# Nanobody design against a Burkholderiaceae HicA family toxin

Target, an addiction module toxin of the HicA family: MSKHFSSDKDMHAAIASLVRDGWTHQTKGRGKHPKVIAPNGRAMSYPLTPSDWRAVRNLRRDAARLAALPRGKSRQG

Starting binder, a 122-residue nanobody (VHH): QLQLVESGGGLVQPGGSLRLSCEASGFEYIIGSMGWYRQAPGKQRELVAFILRSGDATYADSVKGRFTISRDNAKNTVYLQMNSLRPEDTAIYYCATYARPLRPGAPVRFYWGKGTPVTVSS

Modelled complex:
Amino acid sequence: MSKHFSSDKDMHAAIASLVRDGWTHQTKGRGKHPKVIAPNGRAMSYPLTPSDWRAVRNLRRDAARLAALPRGKSRQG
Amino acid sequence: QLQLVESGGGLVQPGGSLRLSCEASGFEYIIGSMGWYRQAPGKQRELVAFILRSGDATYADSVKGRFTISRDNAKNTVYLQMNSLRPEDTAIYYCATYARPLRPGAPVRFYWGKGTPVTVSS
């Protein structure tokens, strides 16, 4: 039984794949967009109802880029 | 502990090709996203390419069209096919991966290999 991440089949599958990769899904009410959080702690929002096919493709590409960034550490210098 | 073993580096002439491999080994780990970073002398370490378990990948602009990242999930191995090599590709290439210990509740962590040098020189 998978969680419902989006009404769009392709967006749902993309988010589900990230969650299997160790990303955290965060549902947001109050007019906010839902988020996925990479293992490095960086987050990105995604549209629950994407307006076109490019939104899903862009999310998949952006997810790889986001996950590749270094974790923000508390270096105060 | 988790170990990342890189291979395939070396000396090559401009225009040449190399194929880097990196195997992530550790019986008590699930390997997630994997990638390649590089550090040239006097420069900061930079992303080269990164690939999710899904196969979705991203590349640095400087290598697009010349480098291809791929992975074999059954072997927990990531590859970097480097074609049309240039002197500015000279660097130490580091494998990196997210991995999660099988222990319940353990966090995903980011691991680095020791690096494999690549020299492109005429």

The site centred on a target helix carrying Arg60, Ala64, Arg65, Ala67 and Ala68, with Asp21 and the loop residues Pro39 and Asn40 nearby. The starting binder met it through CDR2, CDR3 and the framework residues Tyr37 and Leu47. Numbering is sequential along each chain and follows no antibody scheme.

All structures and outcomes here were computed rather than measured, and real binding may differ. Each design was made from the best one so far, called the baseline.

1. Consider F50V, D56Q, T58W and Y98W, which together greatly worsened predicted binding. In the baseline, binder Phe50 and Thr58 lay against the target helix, Asp56 formed a salt bridge with target Arg60, and Tyr98 hydrogen-bonded to target Asn40 and the Ala67 backbone. The variant could not be placed reliably on the target, and no single edit could be blamed.

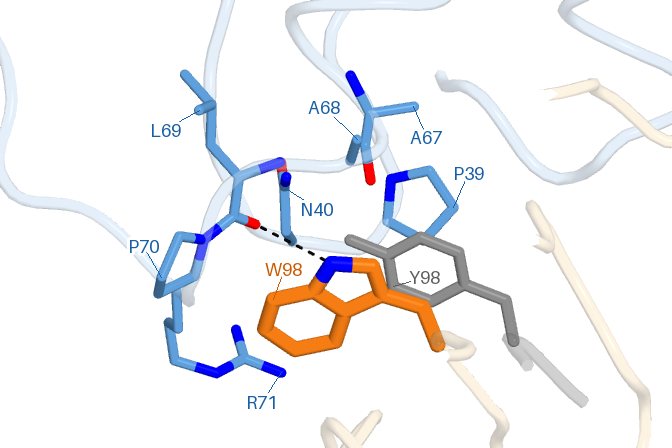
Y98W near target Pro39, Asn40 and Ala67, with the old side chain in gray, the new one in orange and target residues in blue. Dashes in these pictures mark polar contacts in a single prediction; the text follows the consensus of the predictions, so the two can differ.

2. The modelled grip of the D56N, T58D, V108S and R109E variant loosened sharply. Binder Asp56 lost the charge that had paired with target Arg60, while Thr58, against target Ala64 and Arg65, became acidic. Binder Val108 had rested on target Pro39, and Arg109 had no lasting contact. No dependable binding mode emerged, perhaps because a salt bridge was removed while two packing positions became more polar.

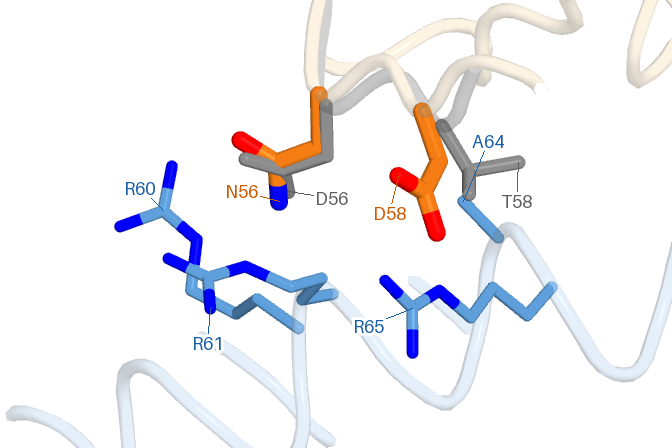
T58D and D56N, laid onto the earlier design's pose, beside target Arg60, Arg61, Ala64 and Arg65.

3. F50L and Y98F in the binder were expected to lower affinity greatly. The first removed the aromatic ring covering target Ala67 and Ala68. The second kept a ring at the position beside target Pro39 and Asn40 but removed its hydroxyl, and with it any side-chain hydrogen bonding. The variant's placement was too uncertain to show new contacts.

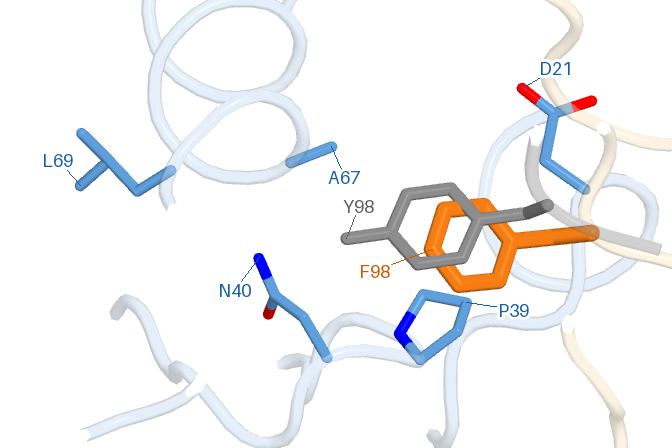
Y98F with target Pro39, Asn40, Ala67 and Leu69.

4. The F50L variant was predicted to bind less tightly than the baseline. This edit alone left the pose in doubt, although it cost less than it had alongside Y98F. Target Ala67 and Ala68 offer only methyl groups as side chains, and a broad phenyl ring probably covered that shallow surface better than a branched leucine could.

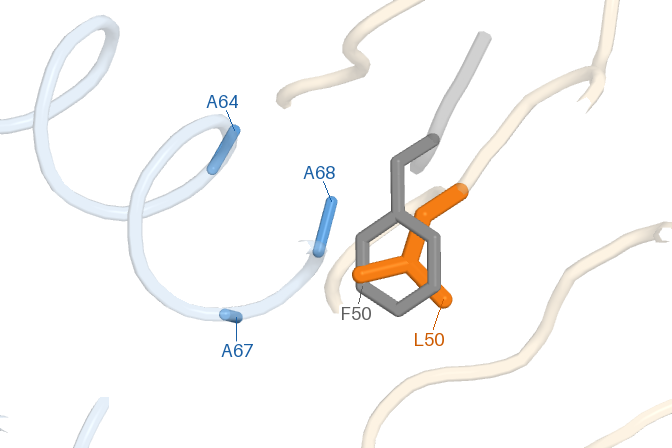
F50L with target Ala64, Ala67 and Ala68.

5. Consider S33N with D56E, which made computed binding far worse. Binder Ser33 had only grazed target Asp21, and Asp56 had paired with target Arg60. Glutamate kept the negative charge, so charge alone did not preserve this design. Either larger side chain may have fitted poorly, but there was no trustworthy complex to show which.

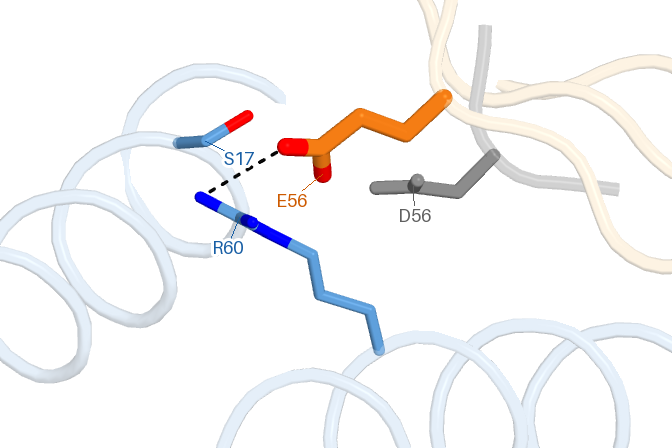
D56E with target Ser17 and Arg60.

6. The predicted grip of the L52K variant loosened greatly. Binder Leu52 in CDR2 had sat against target Ala64, and the lysine variant found no clear docking position. A charged amine probably suited this small nonpolar patch poorly, and nearby target Arg60 may have repelled it.

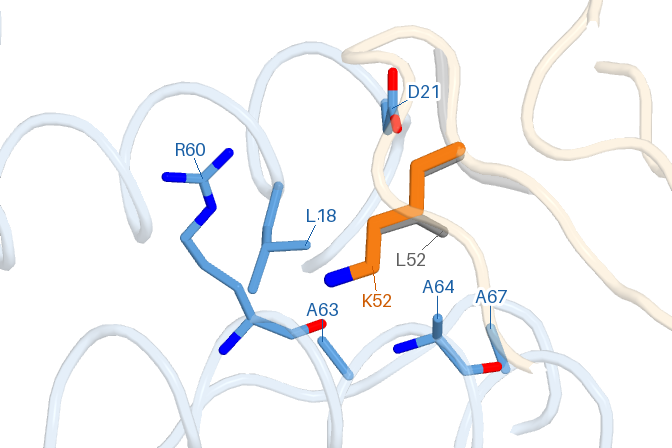
L52K, laid onto the earlier design's pose, among target Asp21, Arg60, Ala63 and Ala64.

7. L52I, R53F, D56S and A57L in the binder were expected to reduce affinity severely. These edits reshaped much of CDR2, altering its contacts with target Ala64 and Asp21, removing the acid facing Arg60, and adding bulk where binder Ala57 had just reached Ala64. The resulting pose was unreliable, and the four effects could not be separated.

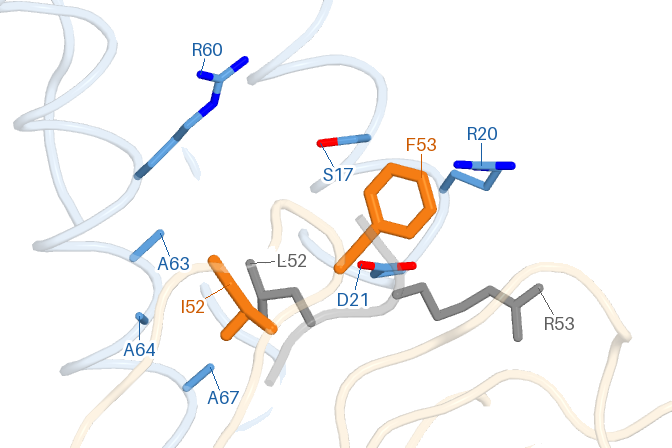
L52I and R53F with target Arg20, Asp21, Ala63 and Ala64.

8. The I30R and S33G variant was predicted to bind more tightly than the baseline. Binder Ile30 in CDR1 had made no lasting contact, whereas Arg30 formed a salt bridge with target Asp21 and a hydrogen bond to the backbone of target Arg20, despite approaching that residue's positive charge. Binder Gly33 gave up serine's faint contact with Asp21. The new polar contacts offered a plausible explanation, though neither edit was tested alone. Both were carried forward.

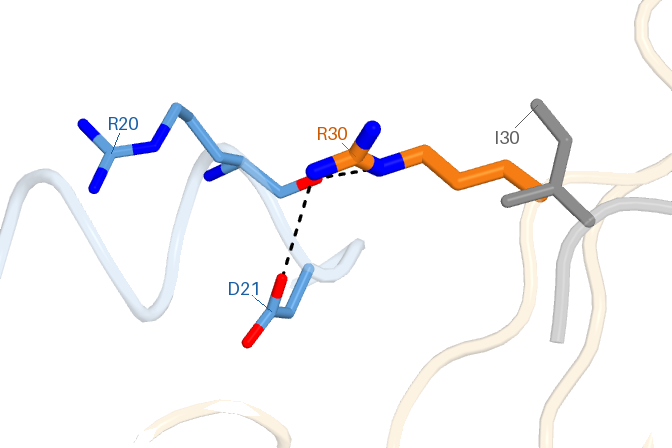
I30R with target Arg20 and Asp21.

9. Consider L52R, which worsened predicted binding. Binder Leu52 had covered target Ala63 and Ala64. Arginine instead formed a salt bridge with target Asp21, and the pose shifted. Binder Tyr37 and Leu47 moved from target Ala68 to Ala64, while the Gly33 backbone gained a hydrogen bond to target Asp21 and Arg30 lost its salt bridge there. Together with L52K, this suggested that a long, positive side chain could not replace leucine's nonpolar fit.

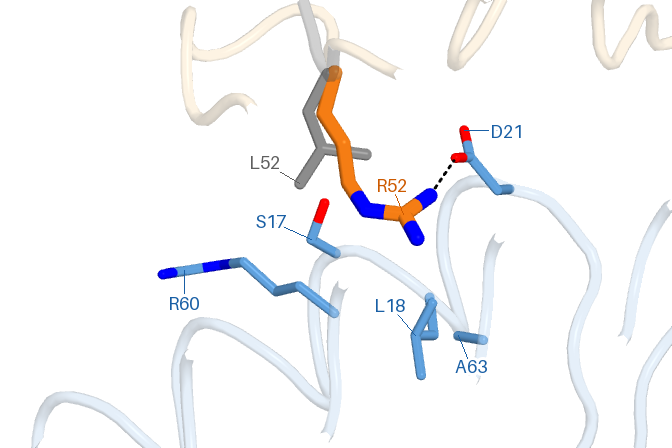
L52R, with the old binder laid onto the new pose, near target Asp21, Arg60 and Ala63.

10. The computed grip of the F50Y and S54G variant loosened. Binder Tyr50 still covered target Ala67 and Ala68, while Gly54 lost serine's marginal contact with target Arg60. These small contact changes did not explain the result. A hydroxyl in a nonpolar setting or a more flexible CDR2 could have contributed.

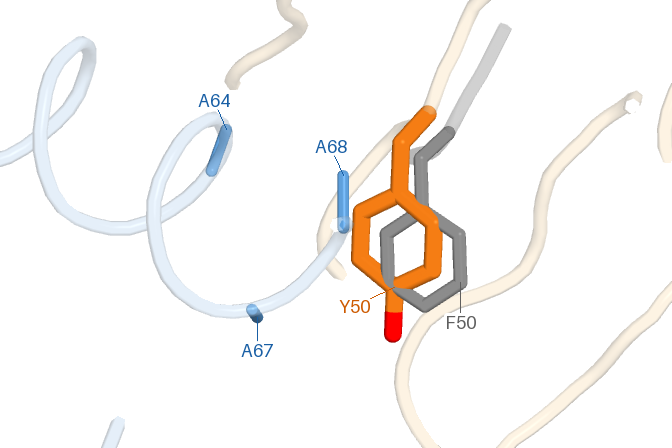
F50Y with target Ala64, Ala67 and Ala68.

11. L52S, R53N, T58W and V108T in the binder were expected to lower affinity sharply. Serine withdrew nonpolar surface from target Ala63 and Ala64, and asparagine could not keep binder Arg53's salt bridge with target Asp21. Tryptophan added bulk at the position facing target Ala64 and Arg65, and threonine added polarity at the one facing Gly22 and Pro39. With no credible pose, the cause remained unresolved.

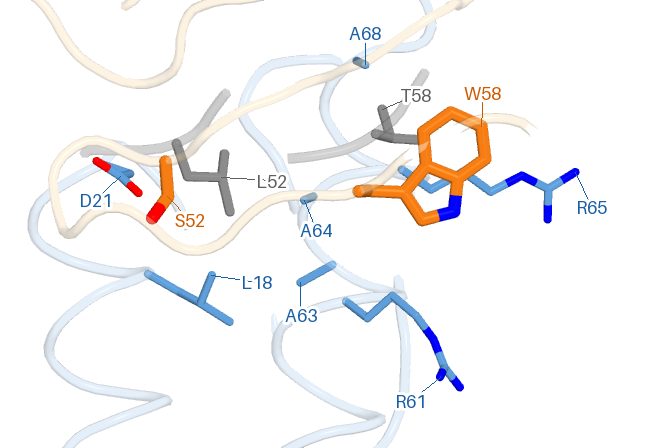
T58W and L52S with target Ala63, Ala64, Arg65 and Ala68.

12. The R30W, L52T, S54R and Y98T variant was predicted to bind far less tightly than the baseline. It lost the charge at binder position 30 that had paired with target Asp21, shortened the packing side chains at 52 and 98, and put a positive charge near target Arg60. Any of these could have hurt, and the binder's position on the target was uncertain.

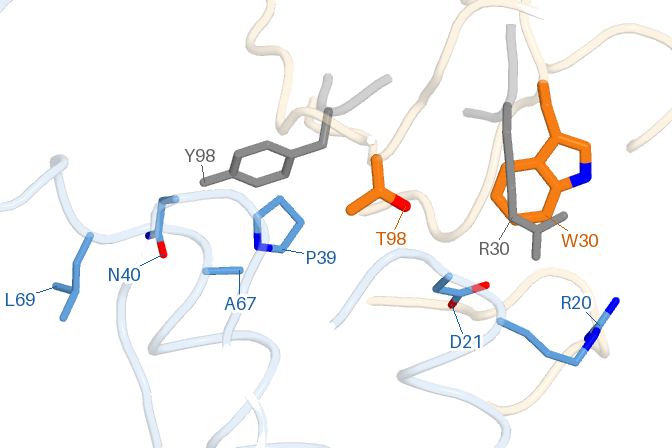
Y98T and R30W with target Arg20, Asp21, Pro39 and Asn40.

13. Consider Y98D, which left predicted binding about the same. Binder Asp98 still touched target Pro39 but lost tyrosine's contacts with Asn40 and Ala67, including the hydrogen bond to the Ala67 backbone. In this baseline, the tyrosine apparently mattered less than its contacts suggested. The edit was not kept.

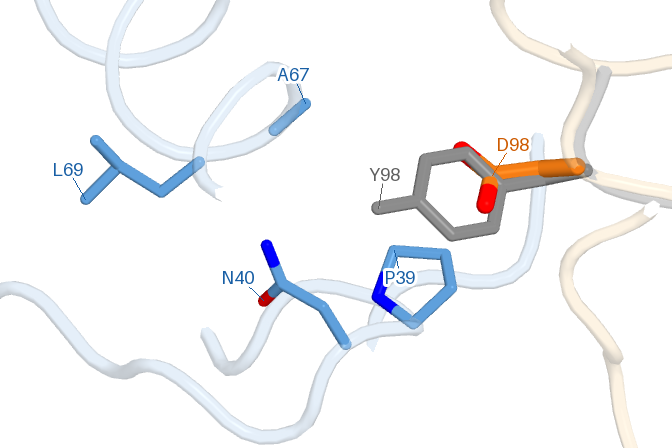
Y98D with target Pro39, Asn40, Ala67 and Leu69.

14. The modelled grip of the F110R variant tightened. Neither phenylalanine nor arginine at this CDR3 position touched the target consistently, so the contacts did not account for the gain. Replacing a nonpolar ring with a charged side chain may have affected the loop's shape or solvation. F110R joined I30R and S33G in the baseline.

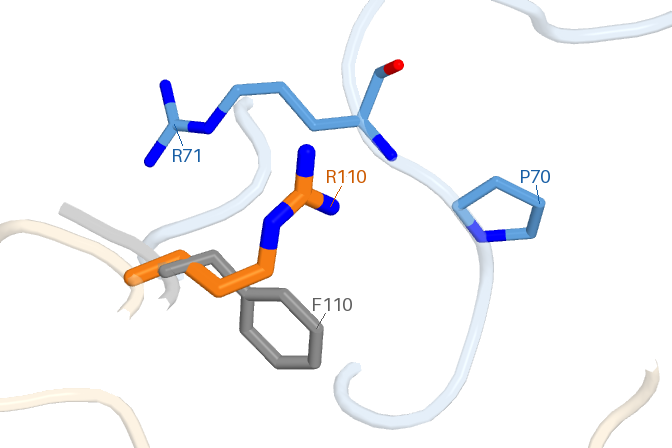
F110R with target Pro70 and Arg71.

15. D56F in the binder was expected to lower affinity. Phenylalanine still lay against target Arg60 but could not form aspartate's salt bridge. The ring found no additional partner in this design, which probably left the lost charge pairing uncompensated.

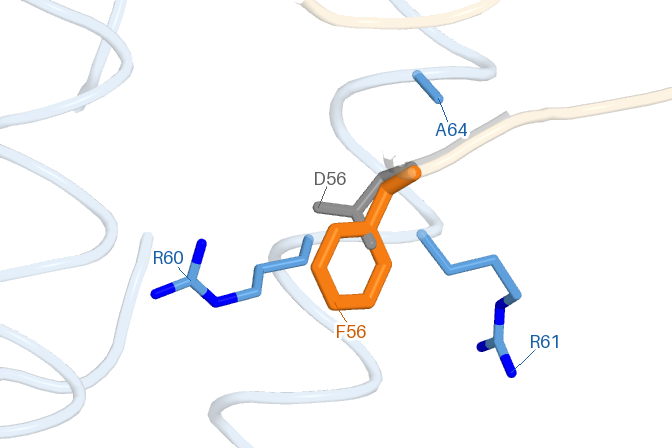
D56F with target Arg60, Arg61 and Ala64.

16. The D56F, A57T, R100Q and R103G variant was predicted to bind more tightly than the baseline. Here binder Phe56 reached target Ala14 and Leu18 as well as Arg60, and Thr57 brushed target Arg60, Arg61 and Ala64. Binder Gln100 lost arginine's hydrogen bond to the target Arg20 backbone, and position 103 had no lasting contact before or after. Elsewhere, the binder's Ser54 backbone gained a hydrogen bond to target Asp21, and Tyr98 left target Pro39 and bonded to the backbone of Leu69 and Arg71. Binder Arg30 lost both its salt bridge with target Asp21 and its closeness to the like charge of Arg20. Since D56F alone had hurt, the accompanying edits may have let the ring reach enough nonpolar surface to offset the missing acid. All four were carried forward.

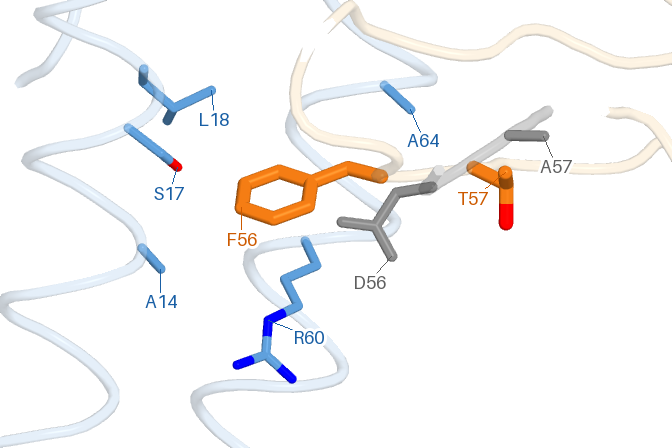
D56F and A57T with target Ala14, Leu18, Arg60 and Ala64.

17. Consider R53N, T58V, V108S and R110E, which greatly worsened computed binding. In this baseline, binder Arg110 hydrogen-bonded to the target Ala68 backbone and lay against Pro70, while binder Val108 rested on target Pro39 and bonded through its backbone to Arg71. Binder Thr58 met target Ala64 and Arg65, and Arg53 only skimmed target Asp21. The variant had no well-defined pose. Reversing the charge at 110 was one possible cause, but it was not isolated.

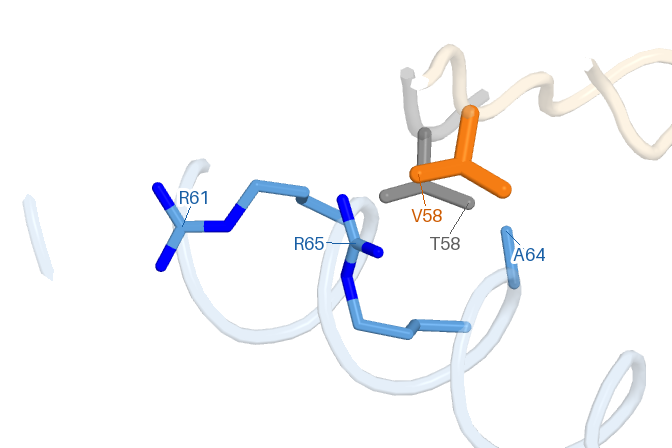
T58V with target Arg61, Ala64 and Arg65.

18. The predicted grip of the T57F variant stayed about the same. Like threonine, binder Phe57 made only glancing contact with target Arg60, Arg61 and Ala64. The position seemed to have room for a ring but little for it to cover, and Thr57 was retained.

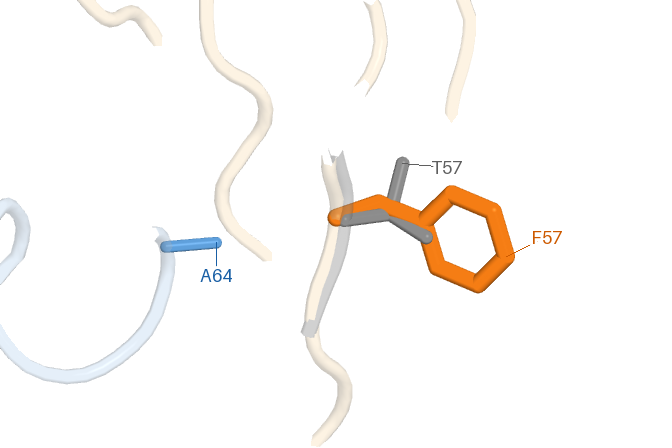
T57F with target Ala64.

Design 16 was the best overall, carrying I30R, S33G, D56F, A57T, R100Q, R103G and F110R. It was predicted to bind far better than the starting binder, and its interface was modelled with confidence.

Final sequence: QLQLVESGGGLVQPGGSLRLSCEASGFEYRIGGMGWYRQAPGKQRELVAFILRSGFTTYADSVKGRFTISRDNAKNTVYLQMNSLRPEDTAIYYCATYAQPLGPGAPVRRYWGKGTPVTVSS

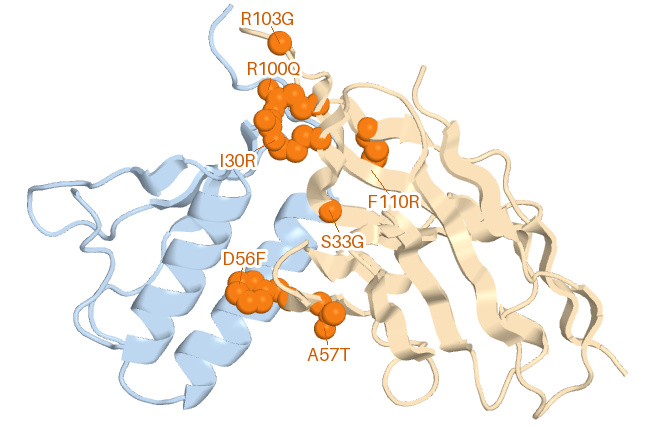
The final complex, with the target in pale blue, the binder in pale orange and side chains that differ from the start as orange spheres.

The predictions favored nonpolar cover for the target's alanine-rich helix: binder Phe50 over Ala67 and Ala68, Leu52 over Ala63 and Ala64, and Leu47 against Ala68. Binder Tyr37 added a hydrogen bond to the target Ala68 backbone. Binder Thr58 and Val108 supplied compact contacts with the helix and target Pro39 respectively, though they were only ever changed alongside other residues. Binder position 56 suited either an aspartate paired with target Arg60 or, with the accompanying edits of design 16, a phenylalanine reaching target Ala14 and Leu18.

Around that core, the predictions favored binder Arg30 together with Gly33, and arginine over phenylalanine at 110. Binder Tyr98 and Arg110 ended up hydrogen-bonding to the target backbone between Ala68 and Arg71, although position 98 had earlier tolerated aspartate. Position 57 accepted extra bulk without benefit. The changes to avoid, by these predictions, were a positive charge at 52, leucine in place of the ring at 50, loss of the salt bridge at 56 without new packing, and replacement of several packing residues at once.